# Mutating an antibody Fv against an HxlR family regulator

The target is a DNA-binding HxlR family transcriptional regulator from Actinomycetes.

Target sequence: MSIAIDVVGGKWKLHLMWVLAEGPQRFGQIRRLLTGVSEKVLAENLRHLEAAGVVHREIYPEIPPRVEYSLTPRGEELSEALSALEAWGDKHRDHVLSCELSTA

Starting Fv, numbered sequentially along each chain: VH: QVQLVQSGAEVKKPGASVKVSCKAFGYTFLTFEIHWVRQAPGQGLEWVGWIKASTGKTNYAQKFQGRVTMTRDTSISTAYMELSRLRSDDTAVYYCARAMKITPTLSIWGQGTMVTVSS VL: DIQMTQSPSSVSASVGDRVTIACRASESISIKLNWYQQRPGKAPQLLIYAADLLQSGVPSRFSGSGSGTDFTLTINSLQPEDFATYYCQQGKSSPLTFGGGTKLEIK

Predicted structure:
């Protein structure tokens, strides 16, 4: 469990997984879809997901080079697991919130 | 290959109901919303509503509230739209489409289902 | 509800022409504007999302621009397969709403 949390933990990594669920994306396309993320933060999060083996970075030899990010097979498995977890949260949202979990 | 395949054309009389199916292939059905959009002959596109595959939660355009019911069966990755109390101006092609997760962009469309309502 | 107004409603053009289609939102939608192409007898297909991002497989002769309330779709060097109807759609809020469409016809 702690490995999975390390991989997708933080503000942006879950959103990155869902942007990439649509297919390969370039850095600028991802940044435009993730309103408010800085280039530095986006690059750091993509590098972490690549190091974890859930994101693949492909460089096409063009001028200038075209770089695309996509989910690896491991990333697709993780995306499916996260979708199931999200469905559980959506299904039980009202019950969980009625137990006063959101107190200050 | 990611695709949505819809049920065949329907001919109905006024007052009847129609149920259109939309089967998803090639992606995790639970991740995405399925939207329904219709197009009357010679007319533009009109949003009907969406269903969240994970929970079955729906959101309908006000025009269809009370007449439309959207459901899904997650075991067969299929969404459904049922429209009741049909009238002649419901004659249209009905499309299902998958919205992107992060933005309401209809990236994958079914082939459409013609529903004809005539007396 | 956010109303989307497209202009022109139709345009005649020749192969090789440059065509521009306008779309205006009744309130700011930031960059949450999508463009669809619909060929006769076919389902719509996504061309452009987030105002200017080309969907995979869409030719580079298509481009989008704009933010806020005013958006354009441009087709450079029109090809025979581009004769179709084009719709804009706002993705800011429910209900999702489409422009009235622009029919592109061969001259």
């Amino acid at each position: 469990m702690s490995i999975a949390i390390d991989v997708v933990g933080g503000k942006w990594k879950l959103h990155l997984m869902w942007v990439l669920a649509e297919g390969p994306q370039r850095f600028g396309q991802i940044r435009r879809l993730l309103t408010g993320v800085s280039e530095k933060v986006l690059a750091e999060n993509l590098r972490h997901l690549e190091a974890a083996g859930v994101v693949h970075r492909e460089i096409y030899p063009e001028i200038p080079p075209r770089v695309e990010y996509s989910l690896t097979p491991r990333g697709e498995e993780l995306s499916e697991a996260l979708s199931a977890l999200e469905a559980w949260g959506d299904k039980h949202r009202d019950h969980v919130l009625s137990c006063e979990l959101s107190t200050a | 290959q990611v695709q949505l395949v819809q049920s065949g054309a329907e001919v109905k009389k006024p007052g009847a109901s129609v149920k259109v199916s939309c089967k998803a292939f090639g992606y995790t059905f639970l991740t995405f919303e399925i939207h329904w959009v219709r197009q009357a002959p010679g007319q533009g596109l009109e949003w009907v509503g969406w269903i969240k595959a994970s929970t079955g939660k729906t959101n309908y355009a006000q025009k269809f509230q009370g007449r439309v019911t959207m459901t899904r069966d997650t075991s067969i990755s299929t969404a459904y739209m049922e429209l009741s109390r049909l009238r002649s101006d419901d004659t249209a092609v009905y499309y299902c489409a998958r919205a992107m997760k992060i933005t309401p962009t209809l990236s994958i469309w079914g082939q459409g289902t013609m529903v004809t309502v005539s007396s | 509800d956010i109303q989307m107004t497209q202009s022109p409603s139709s345009v005649s053009a020749s192969v090789g022409d440059r065509v521009t289609i306008a779309c205006r939102a009744s309130e700011s939608i930031s960059i949450k504007l999508n463009w669809y192409q619909q060929r006769p007898g076919k389902a719509p297909q996504l061309l452009i999302y987030a105002a200017d991002l080309l969907q995979s497989g869409v030719p580079s002769r298509f481009s989008g621009s704009g933010s806020g309330t005013d958006f354009t779709l441009t087709i450079n060097s029109l090809q025979p397969e581009d004769f179709a109807t084009y719709y804009c759609q706002q993705g800011k809020s429910s209900p999702l709403t489409f422009g009235g469409g622009t029919k592109l016809e061969i001259k």

Every structure described here, like every gain, loss or lack of change, is computed rather than measured.

## Step 1: heavy-chain I102P

Heavy-chain I102P, in CDR-H3, gives a poorer predicted binder than the starting design, which remains the incumbent. Proline restricts the backbone and offers less hydrophobic surface, but neither design is placed reliably on the target, so contacts cannot explain the loss.

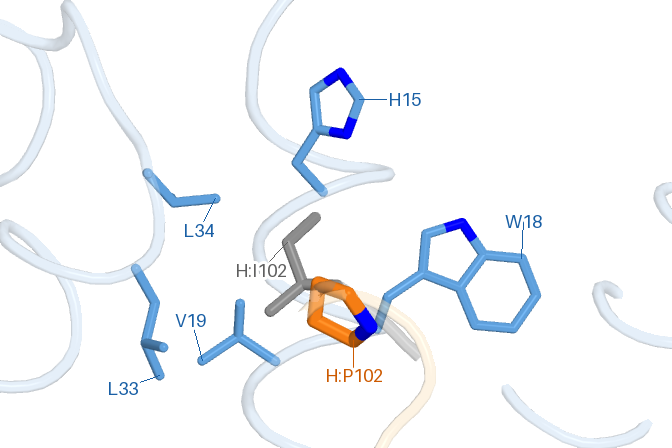
Heavy-chain I102P is shown with target H15, W18, V19, L33 and L34, with the old side chain gray, the new one orange and target residues blue. The close-ups each come from a single predicted structure, whose polar contacts are dashed; the discussion ignores those that don't recur across predictions.

## Step 2: heavy-chain T31Q

Heavy-chain T31Q, in CDR-H1, is a predicted loss. Glutamine is longer than threonine and still polar. The binding arrangement stays uncertain, leaving no contacts to compare.

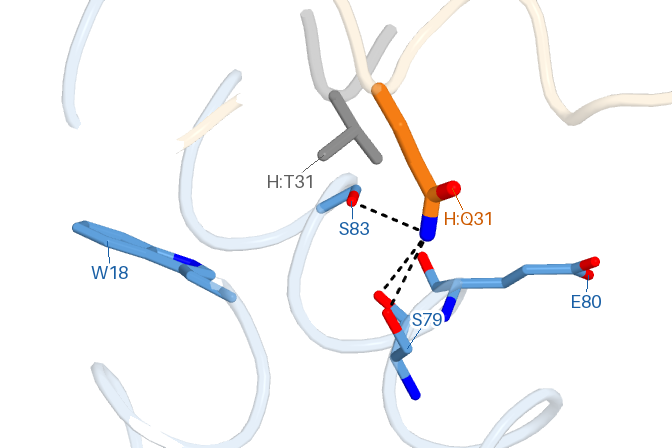
Heavy-chain T31Q appears with target W18, S79, E80 and S83.

## Step 3: heavy-chain I102F

With heavy-chain I102F, the Fv is less likely to bind, by the model. An aromatic ring replaces a branched aliphatic group, but without a dependable complex the cause is unknown.

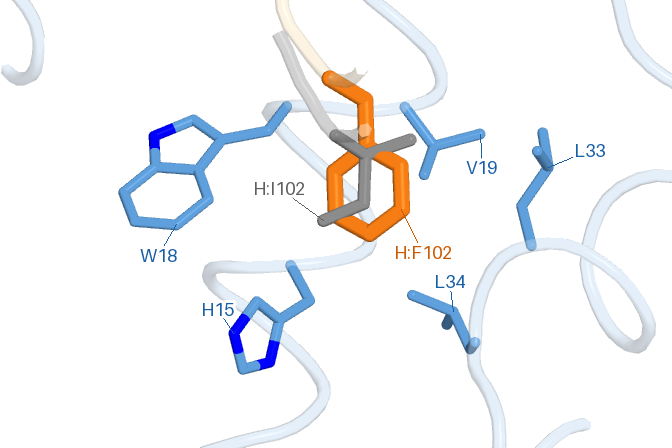
Heavy-chain I102F is drawn with target H15, W18, V19, L33 and L34.

## Step 4: heavy-chain T31V

Heavy-chain T31V makes a better predicted binder, which becomes the incumbent. The Fv now adopts a defined position, with V31 against target S79. Valine keeps threonine's branched shape but swaps its hydroxyl for a methyl, suggesting that this spot prefers a nonpolar surface.

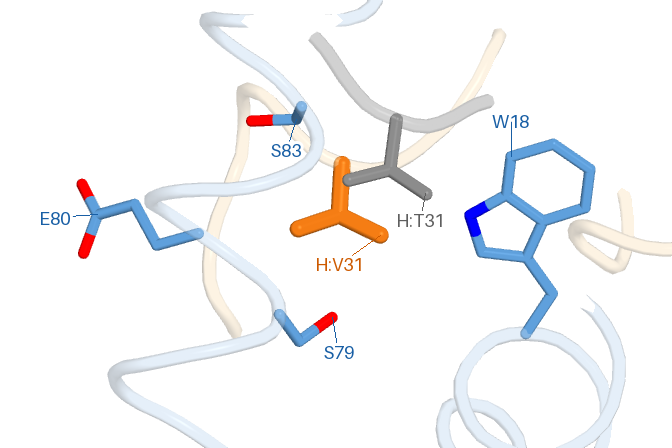
Heavy-chain T31V is shown with target W18, S79, E80 and S83.

## Step 5: heavy-chain V31N and K101R, light-chain I31R and K32N

These four mutations bring a large predicted loss. In the incumbent, heavy-chain V31 touches target S79, heavy-chain K101 lies against target W18 and forms a salt bridge with E86, and light-chain I31 rests on target R32. Light-chain K32 has no consistent partner.

The variant cannot be placed reliably. A polar residue at heavy-chain 31 or a positive charge beside target R32 could be responsible, but neither is tested alone.

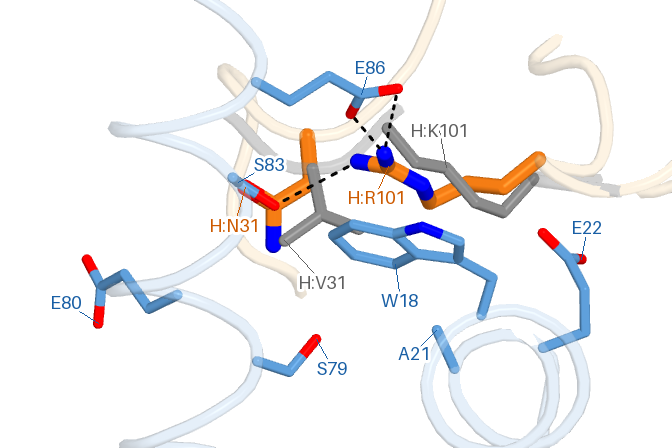
Heavy-chain K101R and V31N appear with target residues including W18, S79 and E86.

## Step 6: heavy-chain S54N

Heavy-chain S54N, in CDR-H2, is a predicted gain and is kept. Serine only grazes target S83 and A87. Asparagine hydrogen-bonds to the target's S83 backbone and to E86, and packs against A87. Its amide probably reaches partners on this helix that the shorter serine cannot.

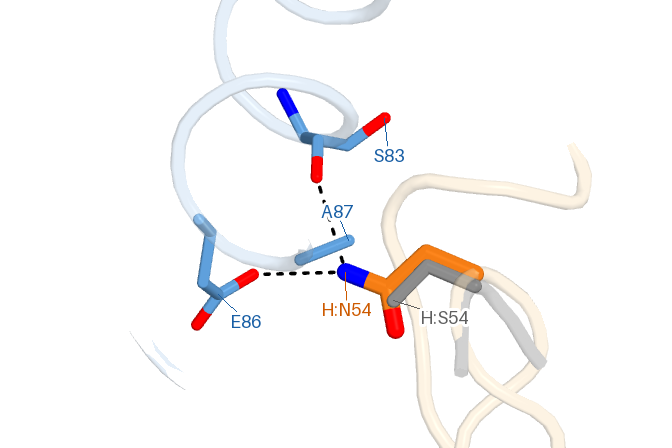
Heavy-chain S54N is drawn with target S83, E86 and A87.

## Step 7: heavy-chain S107H

Heavy-chain S107H, in CDR-H3, yields a poorer predicted binder. Both side chains hydrogen-bond to target E22, and the variant even adds a bond from the heavy-chain K101 backbone to that glutamate. The contacts do not account for the loss.

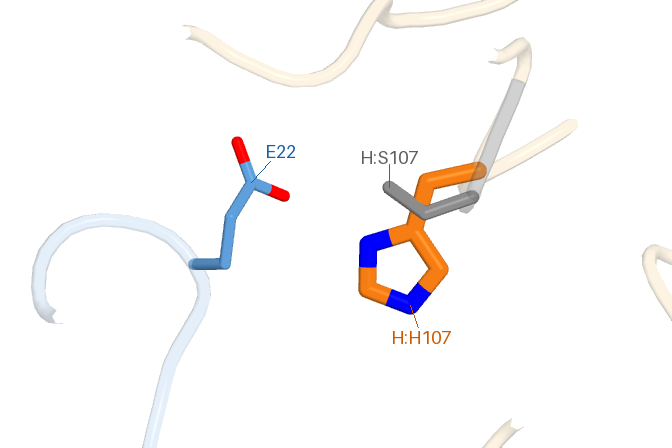
Heavy-chain S107H is shown with target E22.

## Step 8: heavy-chain V31S

Heavy-chain V31S leaves the Fv far less likely to bind, by the model. Valine sits against target S79, whereas with serine the complex has no settled arrangement. As with threonine and glutamine, a polar side chain seems ill suited here.

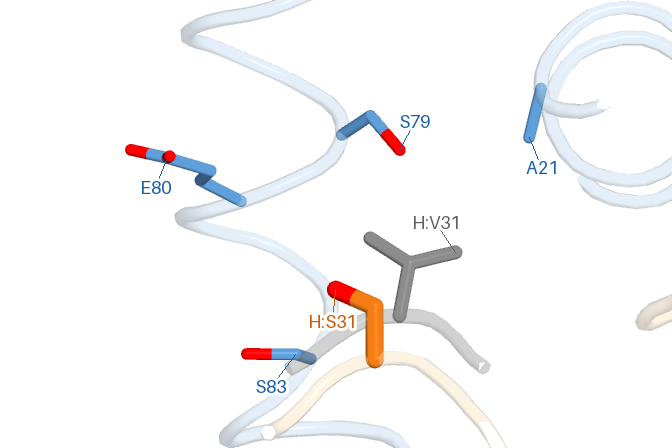
Heavy-chain V31S appears with target A21, S79, E80 and S83.

## Step 9: heavy-chain T28K, K52N and K101W, light-chain L53M

This combination is a much poorer predicted binder. In the incumbent, heavy-chain T28 touches target E80, while light-chain L53 lies on target R32 and L33. Heavy-chain K52 and K101 form salt bridges with target D90 and E86, respectively.

Removing both positive charges opposite an acidic helix is a plausible cause. However, the variant has no trustworthy placement, and the four effects cannot be separated.

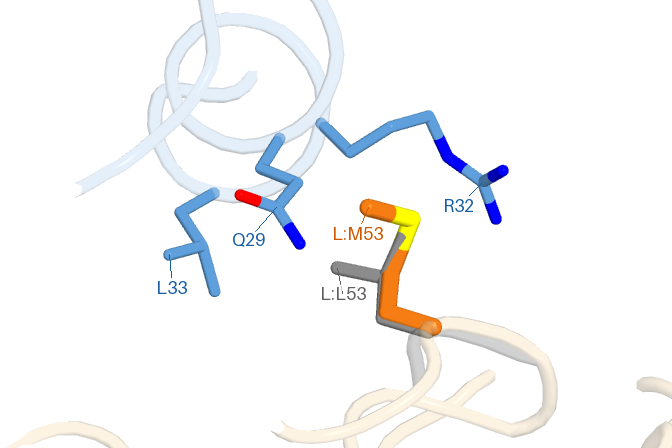
Light-chain L53M is shown with target Q29, R32 and L33, with the variant laid onto the earlier design's pose.

## Step 10: light-chain D52H

A predicted loss follows light-chain D52H, in CDR-L2. Aspartate forms a salt bridge with target R32, while the mostly neutral histidine makes no lasting contact. The missing charge pair is the likely reason.

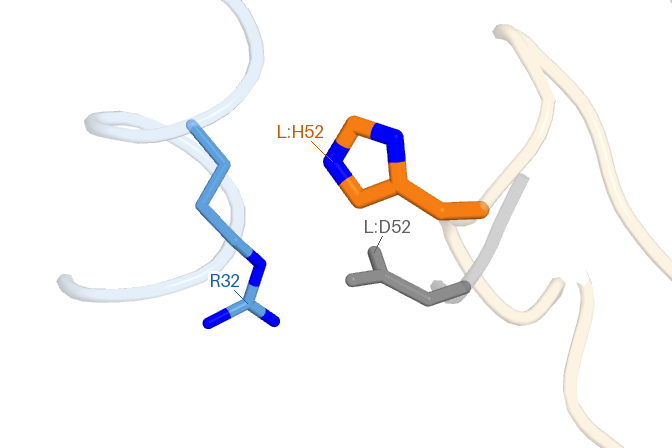
Light-chain D52H is drawn with target R32.

## Step 11: heavy-chain T55S

Heavy-chain T55S makes the Fv more likely to bind, by the model, and joins the incumbent. Threonine touches only target A87. Serine keeps that contact and also packs against and hydrogen-bonds to target D90.

Nearby, heavy-chain K52 gains a salt bridge with target E86, and heavy-chain N54 settles against target S83. Removing a methyl may let CDR-H2 fit the helix more closely.

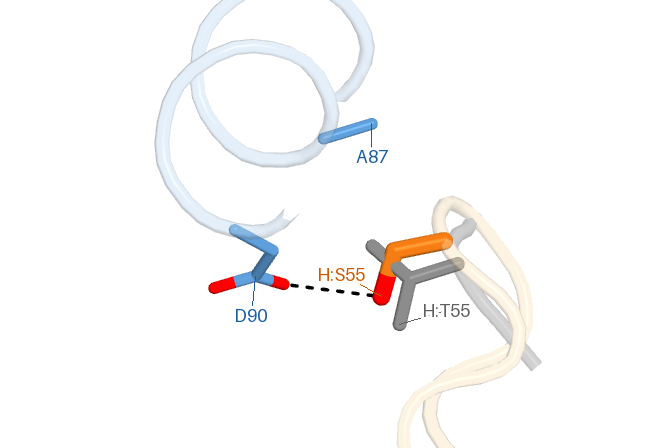
Heavy-chain T55S appears with target A87 and D90.

## Step 12: heavy-chain L30Y

Predicted binding is essentially unchanged by heavy-chain L30Y, so leucine stays. Leucine contacts target E80, while tyrosine lies on S83 and A84, a helical turn away. One patch of packing seems to substitute for another.

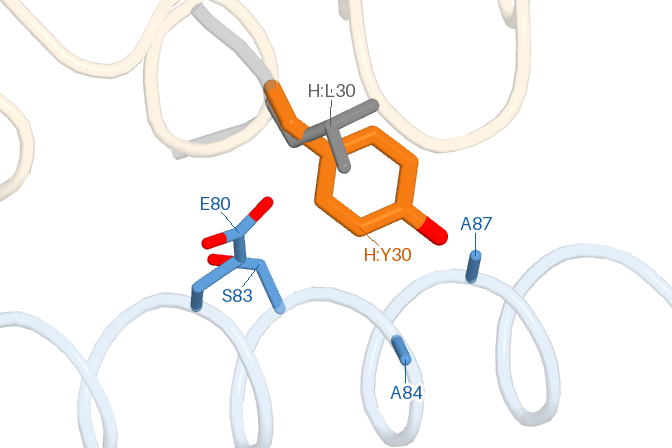
Heavy-chain L30Y is shown with target E80, S83, A84 and A87.

## Step 13: heavy-chain F32R

Heavy-chain F32R produces a poorer predicted binder. Phenylalanine rests on target A21, whereas arginine hydrogen-bonds to that residue's backbone and forms a salt bridge with target E22.

Meanwhile, heavy-chain R98 loses its own bridge to E22, and heavy-chain K52 and N54 lose their bonds to target E86. The new charge appears to compete for a partner already engaged, disturbing more than it adds.

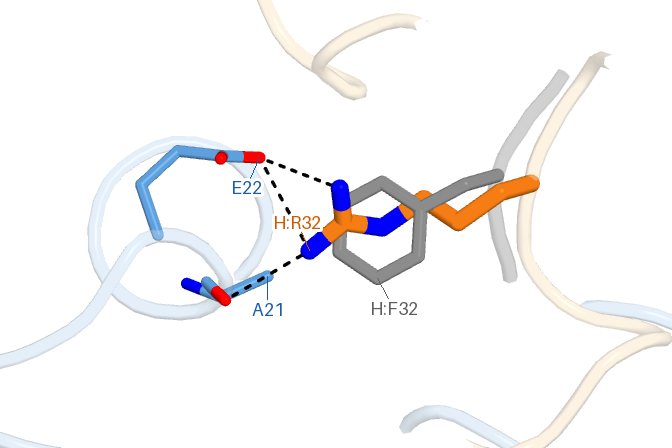
Heavy-chain F32R is drawn with target A21 and E22.

## Step 14: heavy-chain T28S, L30I, K57V and K101R

Together these mutations give a predicted gain, and all four are carried forward. In CDR-H1, S28 retains threonine's contact with target E80 and adds a hydrogen bond to it. Heavy-chain I30 reaches target S83 as well as E80, and its neighbor V31 now touches E80 too.

Heavy-chain V57 keeps lysine's packing against target D90 while removing a positive charge near target R93. Heavy-chain R101, like lysine, lies on target W18 and pairs with E86. Closer CDR-H1 contact and reduced repulsion may both help, but no single mutation can take the credit.

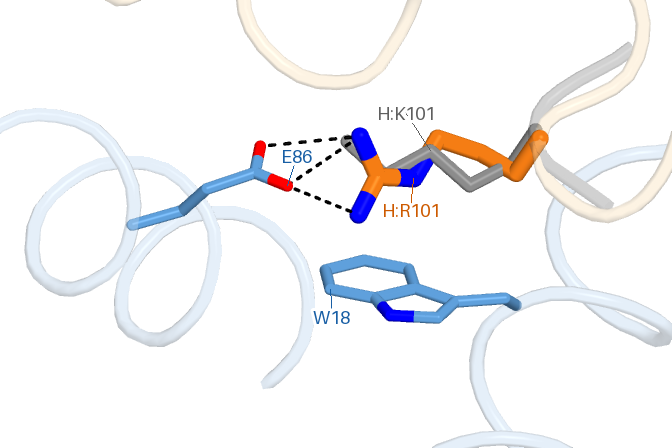
Heavy-chain K101R appears with target W18 and E86.

## Step 15: light-chain P95D

Light-chain P95D, in CDR-L3, makes little difference to predicted binding and is not kept. Neither residue consistently touches the target, which fits the neutral result, although heavy-chain V31 loses its contact with target S79.

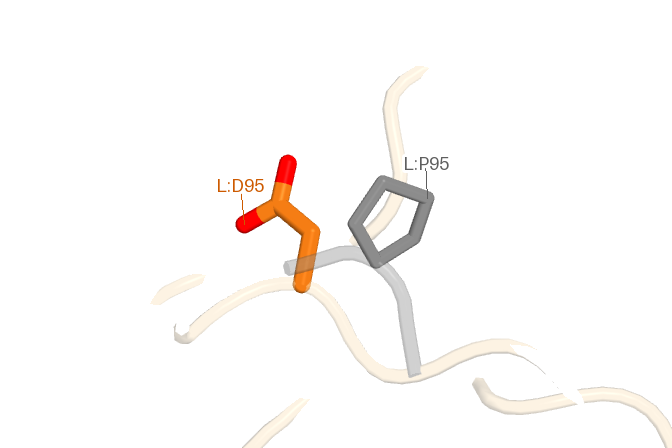
Light-chain P95D is shown with no target residue close enough to draw.

## Step 16: heavy-chain V31I

With heavy-chain V31I, the Fv is about as likely to bind, by the model, and the incumbent stands. Isoleucine keeps valine's contacts with target S79 and E80 but not W18, and light-chain Y49 loses its hydrogen bond to target Q25. The tolerance fits a preference for branched, nonpolar side chains here.

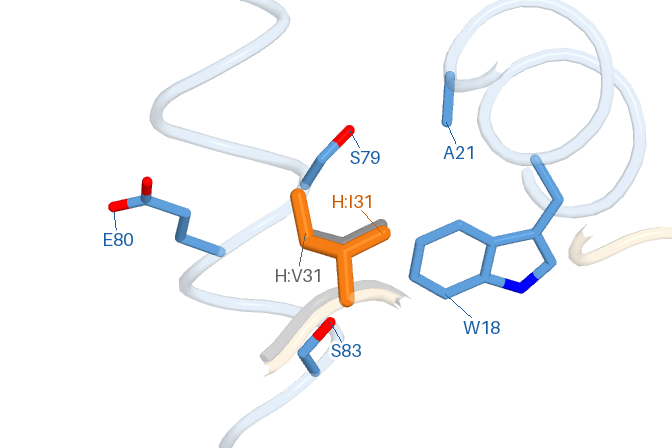
Heavy-chain V31I is drawn with target W18, A21, S79, E80 and S83.

## Step 17: heavy-chain S28V and S55G, light-chain A51V and L53P

This set causes a large predicted loss. Heavy-chain V28 still touches target E80 but loses the hydrogen bond. Heavy-chain G55 gives up target D90 and only brushes A87. Heavy-chain V31 also loses target E80, and heavy-chain N54 its bond to target E86.

Light-chain V51 lacks alanine's faint contact with target R32, while light-chain P53 keeps R32 but loses target Q29 and L33. Missing hydroxyls and reduced packing may both contribute, in unknown shares.

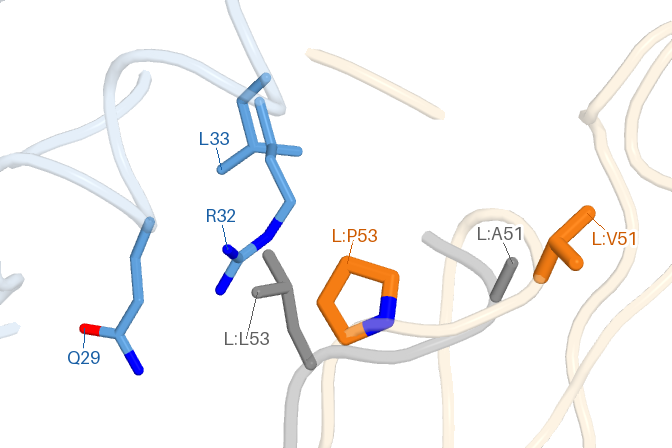
Light-chain L53P and A51V appear with target Q29, R32 and L33.

## Step 18: light-chain Y49R

The framework mutation light-chain Y49R gives a far poorer predicted binder. Tyrosine hydrogen-bonds to target Q25 and lies against L33, whereas arginine merely skims target P24 and Q25.

Heavy-chain I102 and light-chain L53 also lose target L33, and the light-chain A50 backbone loses its hydrogen bond to target R32. The ring probably supports a hydrophobic cluster that a flexible, charged side chain cannot maintain.

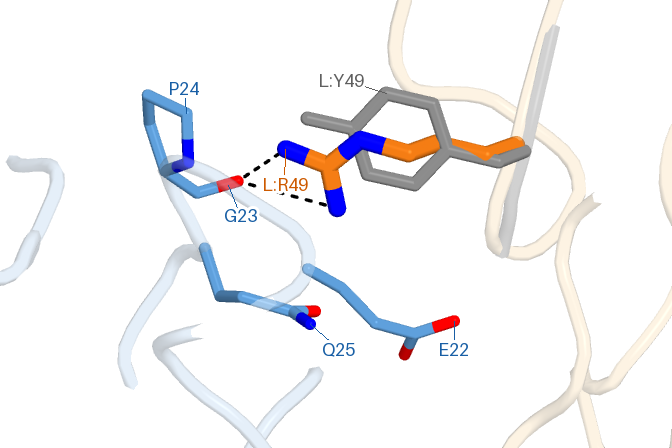
Light-chain Y49R is shown with target E22, G23, P24 and Q25, with the old binder laid onto the new pose.

## The final design

The best design is the incumbent from step 14, carrying heavy-chain T28S, L30I, T31V, S54N, T55S, K57V and K101R with an unchanged light chain. It is a far better predicted binder than the start, though confidence in its modelled interface is only moderate.

Final sequence: VH: QVQLVQSGAEVKKPGASVKVSCKAFGYSFIVFEIHWVRQAPGQGLEWVGWIKANSGVTNYAQKFQGRVTMTRDTSISTAYMELSRLRSDDTAVYYCARAMRITPTLSIWGQGTMVTVSS VL: DIQMTQSPSSVSASVGDRVTIACRASESISIKLNWYQQRPGKAPQLLIYAADLLQSGVPSRFSGSGSGTDFTLTINSLQPEDFATYYCQQGKSSPLTFGGGTKLEIK

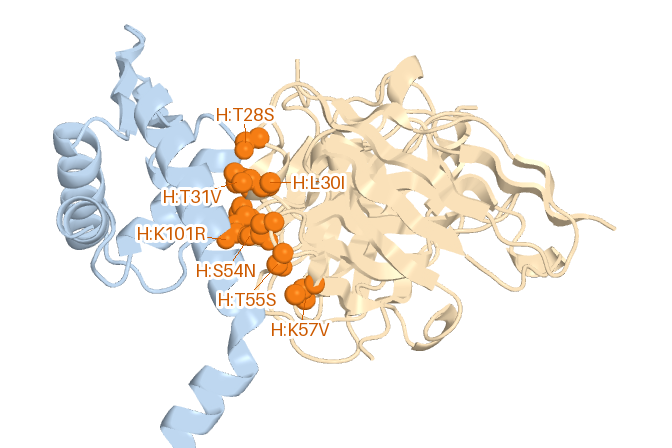
The whole final complex shows the target in pale blue, the binder in pale orange and side chains that differ from the start as orange spheres.

## What this target wants from a binder

Along the target's acidic helical stretch from S79 to D90, the predictions favor compact hydrogen-bonding residues: asparagine at heavy-chain 54, serine at 55 and, less certainly, serine at 28. Positive side chains at heavy-chain 52 and 101 pair with target D90 and E86. Heavy-chain 31 does best with valine or isoleucine, and an uncharged heavy-chain 57 may avoid repulsion from target R93.

Around target L33, the predictions favor hydrophobic packing from heavy-chain I102 and light-chain Y49 and L53, with acidic light-chain D52 facing target R32. Target E22 is already served by heavy-chain R98 and S107, with heavy-chain F32 alongside.

The predictions disfavor polar residues at heavy-chain 31, proline or phenylalanine at heavy-chain 102, histidine at heavy-chain 107 or light-chain 52, and arginine in place of heavy-chain F32 or light-chain Y49. New contacts tend to bring predicted gains when they leave neighboring interactions intact.